# Substitutions in a nanobody designed against a HicA family toxin

The target is a bacterial HicA family toxin of a type II toxin-antitoxin system.

Target sequence: MPNLPRTSGKEVLRGLAELNCIVLRQTGSHVRVERHKGDRMLLSTVPLHKTVPVGTLAKILRDLEITPEEFIAALKG

Starting nanobody (VHH), numbered sequentially rather than by an antibody scheme: QLQLVESGGGLVQAGGSMRLSCAASRNIENDIVGWHRQAPGKQRELVAKINGDTPKYADSVKGRFTISRDNTKNTVYLQMNSLKVEDTAVYYCAALDFDVPRTYWGQGTQVTVSS

All structures and outcomes below are computed predictions, not laboratory measurements.

## 1. Mutant P101F

Against the target, P101F makes for a better predicted binder than the starting design. In the nanobody's CDR3, P101 rests against target L13, V31 and L48. Phenylalanine keeps these contacts and reaches target K10, while binder F98 gains a contact with target L13. The larger ring plausibly covers this mostly hydrophobic patch more fully. The mutant becomes the running best.

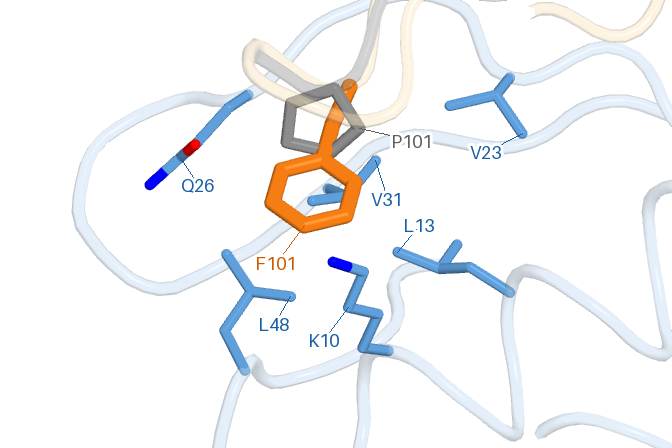
P101F near target K10, L13, V31 and L48, with the old side chain gray, the new one orange and target residues blue. Throughout, dashed lines are the polar contacts of just the one model drawn; the description keeps to bonds found in a majority of the models.

## 2. Mutant R102Q

The R102Q variant is predicted to bind the target less well than the running best. At this CDR3 position, arginine and glutamine both only graze target V23 and L24. The substitution removes a positive charge, but the contacts do not explain the decline. R102 is retained.

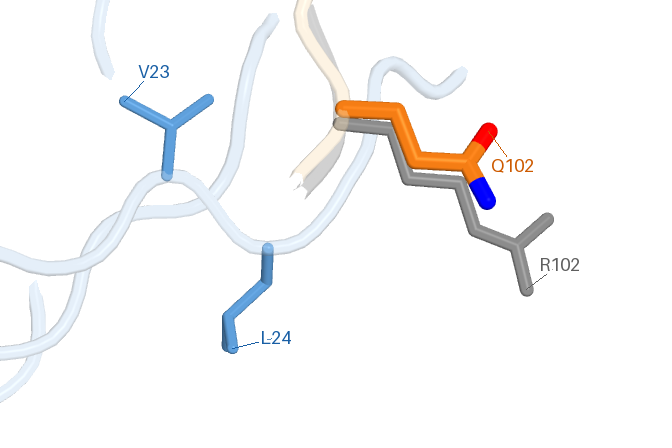
R102Q beside target V23 and L24.

## 3. Mutant F98L

With F98L, predicted binding deteriorates sharply versus the running best. F98, in CDR3, lies against K10, L13 and R14 on a target helix, whereas the leucine mutant cannot be placed reliably on the target. A flat aromatic ring may cover this helical surface better than a smaller, branched side chain. The substitution is dropped.

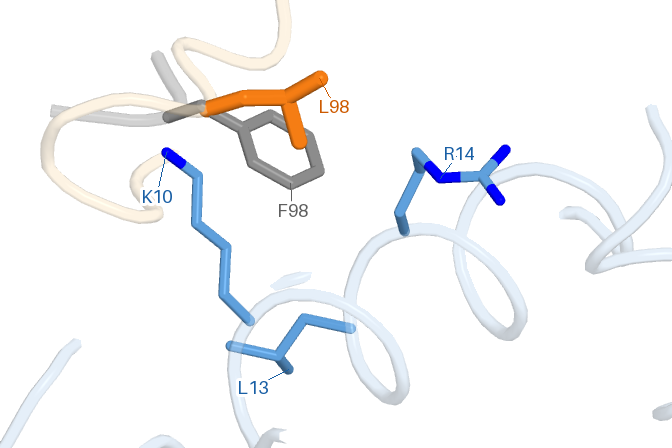
F98L with target K10, L13 and R14.

## 4. Mutant R102Y

R102Y greatly impairs modelled binding to the target. The CDR3 arginine makes only glancing contact with target V23 and L24, yet replacing it with tyrosine leaves no dependable binding orientation. So little contact does not account for so large an effect, and the running best stands.

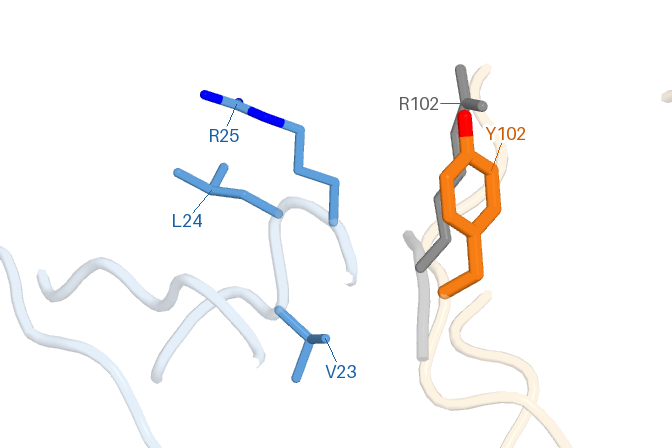
R102Y beside target V23, L24 and R25.

## 5. Mutant F101A+T103S

The prediction is that F101A+T103S severely weakens the interface with the target. In CDR3 of the running best, F101 contacts target K10, L13, V31 and L48, while T103 sits against target I22 and hydrogen-bonds to the backbone of target V23. The mutant loses the aromatic ring and the threonine methyl group, and its placement becomes uncertain. Reduced nonpolar packing is a likely cause, but the two effects cannot be separated. Neither substitution is kept.

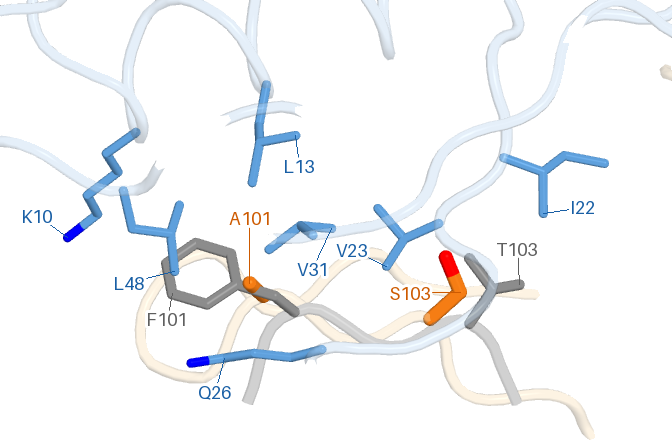
F101A+T103S among target K10, L13, I22, V23, V31 and L48.

## 6. Mutant F98L+V100A

For F98L+V100A, predicted affinity is down from the running best. Within CDR3, L98 keeps the phenylalanine's contacts with target L13 and R14 but loses K10, and A100, like valine, only brushes target Q26. Binder N51 gains a hydrogen bond to target E18 and binder D99 a salt bridge to target K10, while binder T103 loses its packing against target I22.

The new polar contacts apparently do not make up for the lost packing. The decline is milder than with F98L alone, for reasons the contacts at position 100 leave unclear. Both substitutions are discarded.

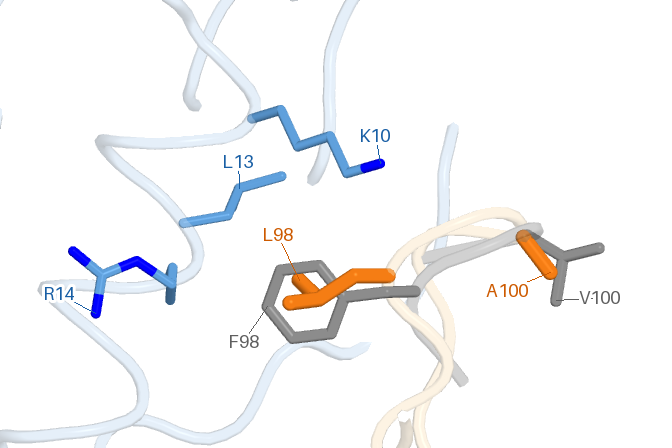
F98L+V100A with target K10, L13 and R14.

## 7. Mutant R102L

Against the target, R102L makes for a far worse predicted binder. Arginine's marginal contact with target V23 and L24 gives way to a complex with no well-defined arrangement. Polar, aromatic and aliphatic replacements have all fared worse, and all lack the positive charge. Arginine may therefore contribute through electrostatics or the conformation of CDR3, though the contacts establish neither. R102 stays.

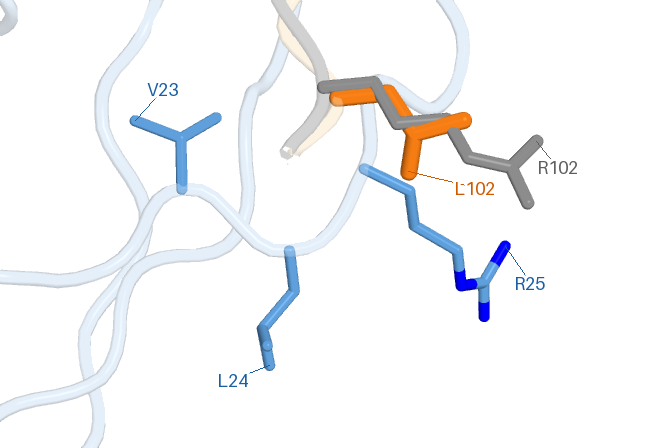
R102L beside target V23, L24 and R25.

## 8. Mutant F101I

The F101I variant is expected to bind the target much more weakly. Phenylalanine spans target K10, L13, V31 and L48, but with isoleucine no trustworthy complex emerges. Hydrophobicity alone thus seems insufficient here, perhaps because a shorter, β-branched side chain cannot match the ring's reach and shape. The running best is unchanged.

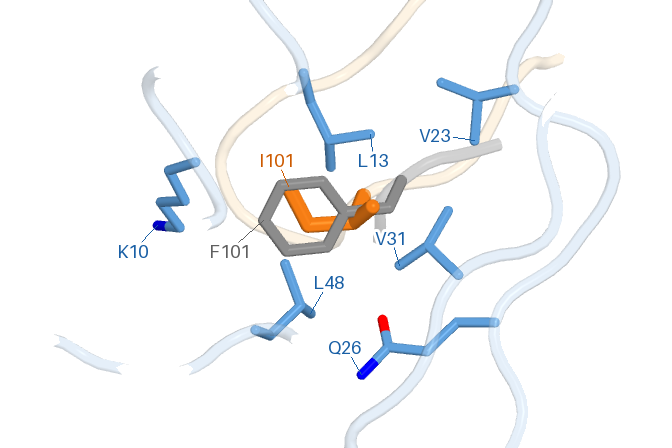
F101I among target K10, L13, V31 and L48.

## 9. Mutant F98G

With F98G, computed binding falls far below that of the running best. Glycine removes the side chain that meets target K10, L13 and R14, and the nanobody's position becomes uncertain. Added loop flexibility may contribute, but lost packing is the simpler reading because it also fits the leucine mutants. The substitution is not carried forward.

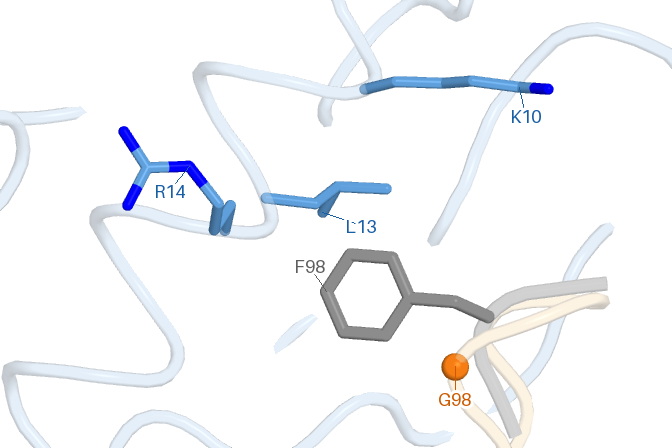
F98G with target K10, L13 and R14.

## 10. Mutant K49N+N51H

K49N+N51H, a pair of CDR2 substitutions, impairs predicted binding to the target. Binder K49 hydrogen-bonds to target N20 and to the backbone of target A17 and E18, near the end of a helix. The shorter N49 scarcely reaches A17 and E18. Binder H51 meets target R14 and hydrogen-bonds to target E18, which N51 only skims.

Losing the lysine's bonds may outweigh these gains, since an ammonium group suits the exposed carbonyls at a helix end. Neither substitution is tested alone, however, and neither is kept.

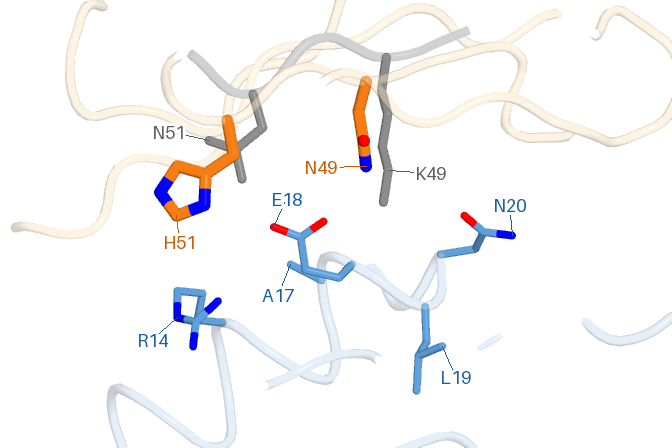
K49N+N51H near target R14, A17, E18 and N20.

## 11. Mutant P55A+F101Y

The prediction is that P55A+F101Y strengthens the interface with the target. Binder position 55, in CDR2, makes no persistent target contact as either proline or alanine. Y101 preserves the ring's contacts with target K10, L13, V31 and L48 and adds Q26, and framework R44 gains a backbone hydrogen bond to target H36.

Tyrosine plausibly suits a hydrophobic patch with a polar rim, although an indirect contribution from P55A cannot be excluded. Both substitutions enter the running best.

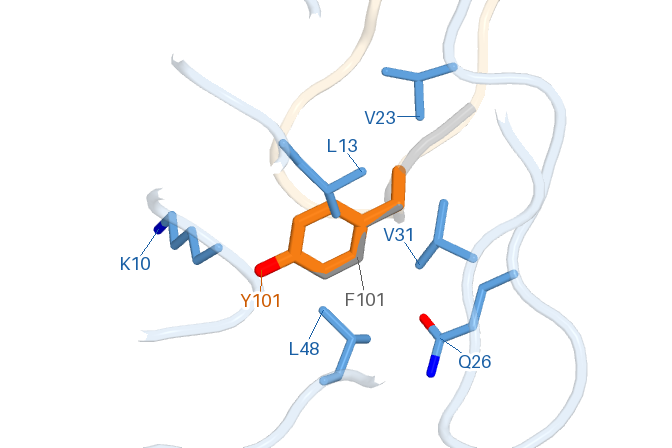
F101Y among target K10, L13, Q26, V31 and L48.

## 12. Mutant T103N

For T103N, predicted affinity is down steeply. T103 lies along a target strand, touching I22 and pairing backbone to backbone with V23, but the asparagine mutant has no reliable placement. Asparagine offers the same backbone groups, so the loss suggests that threonine's side chain matters, possibly because its β-branching favors the extended conformation needed for pairing. T103 is retained.

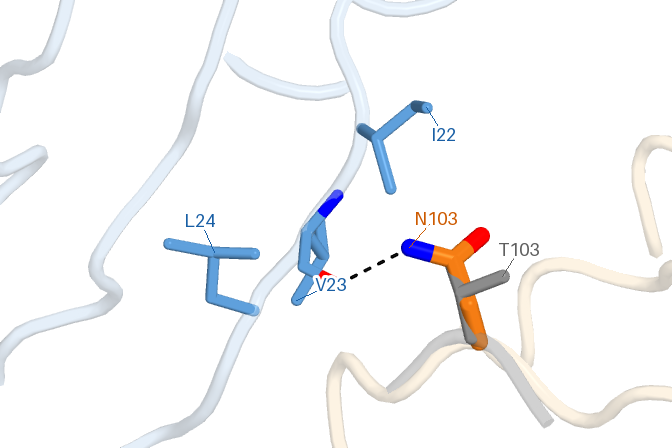
T103N alongside target I22, V23 and L24.

## 13. Mutant Y101D+T103N

Against the target, Y101D+T103N makes for a much poorer predicted binder. The complex is too uncertain to show what replaces the packing of binder Y101 or the strand contacts of binder T103. A small, charged aspartate should be ill suited to target L13, V31 and L48, but T103N alone already causes a large loss, so the share due to Y101D is unknown. Both are set aside.

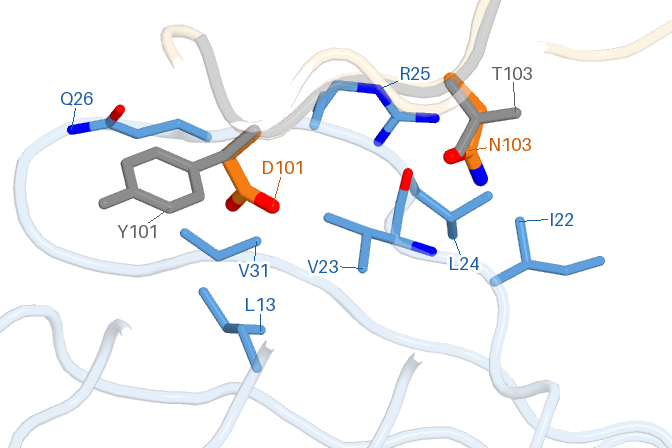
Y101D+T103N laid onto the earlier design's pose, with target L13, I22, V23, Q26 and V31.

## 14. Mutant Y101R

The Y101R variant is predicted to bind the target far less well. Tyrosine contacts target K10, L13, Q26, V31 and L48, whereas arginine yields no convincing bound arrangement. Arginine has ample length, but it would bring a flexible, positively charged side chain to a largely nonpolar patch beside target K10, which may explain the loss. Y101 stays.

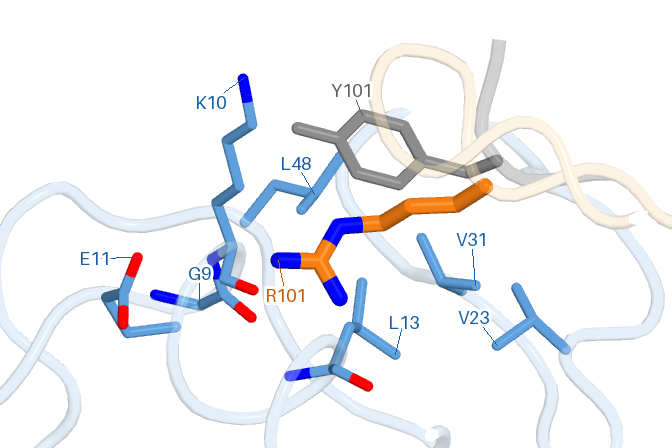
Y101R laid onto the earlier design's pose, with target K10, L13, V31 and L48.

## 15. Mutant F98W

With F98W, predicted binding improves greatly over the running best. Tryptophan keeps the contacts with target L13 and R14 and exchanges K10 for A17, farther along the same helix. Its broad indole probably covers this helical face more effectively, consistent with the losses seen for the smaller leucine and glycine. The mutant becomes the running best.

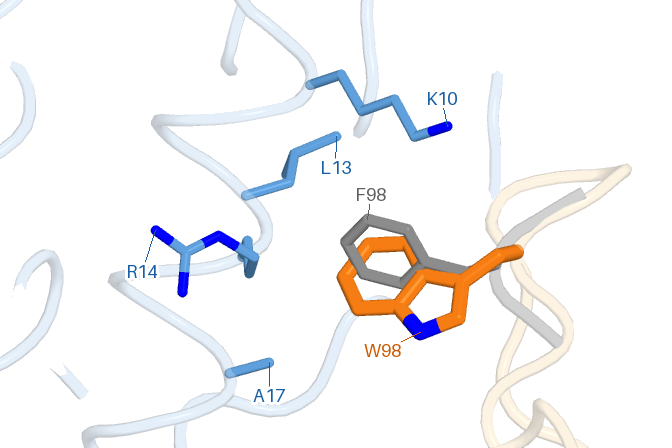
F98W with target K10, L13, R14 and A17.

## 16. Mutant L96F

L96F severely impairs computed binding to the target. Both side chains at this CDR3 position contact target V23, so the visible differences lie elsewhere. Binder W98 loses target A17, and binder T103 loses a backbone hydrogen bond that it makes with target L24 in the running best. The bulkier ring may push neighboring parts of the interface apart. L96 is retained.

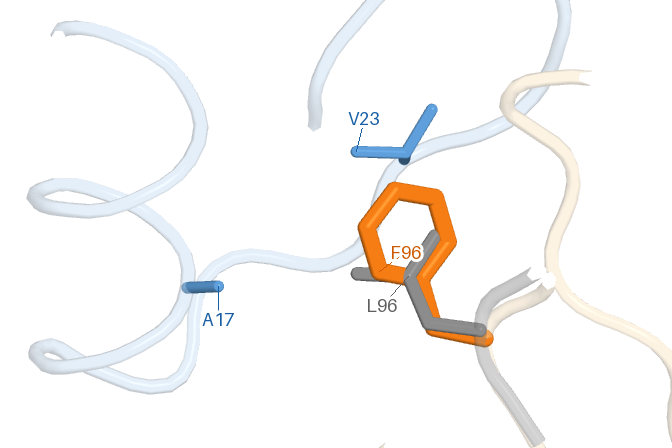
L96F near target A17 and V23.

## 17. Mutant Y101P

The prediction is that Y101P, which restores the starting residue, greatly weakens the interface with the target. Proline still meets target L13 and L48 but gives up tyrosine's contacts with Q26 and V31, and the backbone bond between binder T103 and target L24 disappears. Even with W98 present, the binder appears to depend on an aromatic ring at position 101. The substitution is dropped.

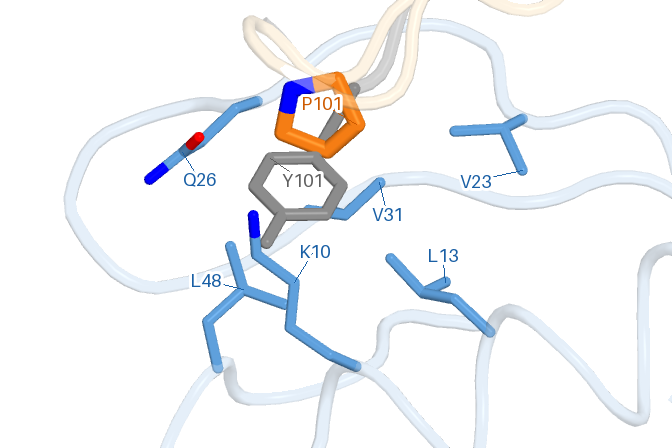
Y101P among target L13, Q26, V31 and L48.

## The final design and what the predictions favor

The best design overall is mutant 15, which carries P55A+F98W+P101Y relative to the start. It is predicted to bind far better than the starting nanobody, and its interface is modelled with confidence.

Final sequence: QLQLVESGGGLVQAGGSMRLSCAASRNIENDIVGWHRQAPGKQRELVAKINGDTAKYADSVKGRFTISRDNTKNTVYLQMNSLKVEDTAVYYCAALDWDVYRTYWGQGTQVTVSS

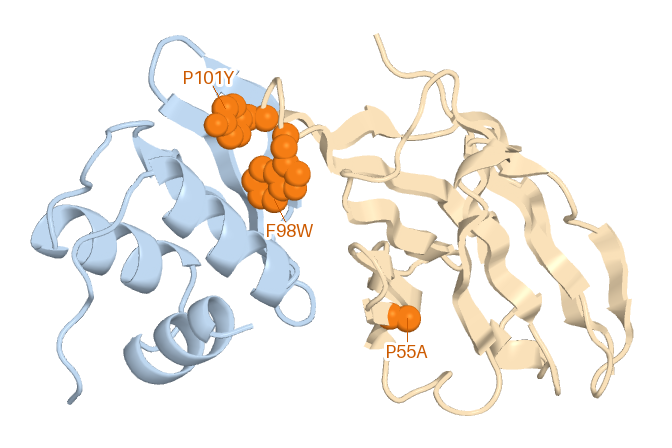
The final complex, with the target pale blue, the binder pale orange and the side chains that differ from the start as orange spheres.

The predictions favor an interface carried by two aromatic residues in CDR3. Binder position 98 does best with tryptophan, set against target L13, R14 and A17. Position 101 favors a ring over target L13, V31 and L48, either phenylalanine or tyrosine, the latter also reaching target Q26 but tested only together with P55A. Nearby, leucine at binder position 96 fits against target V23, and threonine at 103 supports backbone pairing with target V23 and L24. Arginine is preferred at 102 despite its minimal contact.

Around this core, binder K49 hydrogen-bonds to the end of the target helix and appears worth keeping, on the evidence of a double mutant. Binder K56 forms a salt bridge with target E18, and framework Q43, L46 and W105 meet target D39, N20 and I22, respectively, although these positions are untested.

The predictions disfavor smaller side chains at binder position 98, nonaromatic ones at 101, the added bulk of phenylalanine at 96, neutral replacements at 102 and asparagine at 103.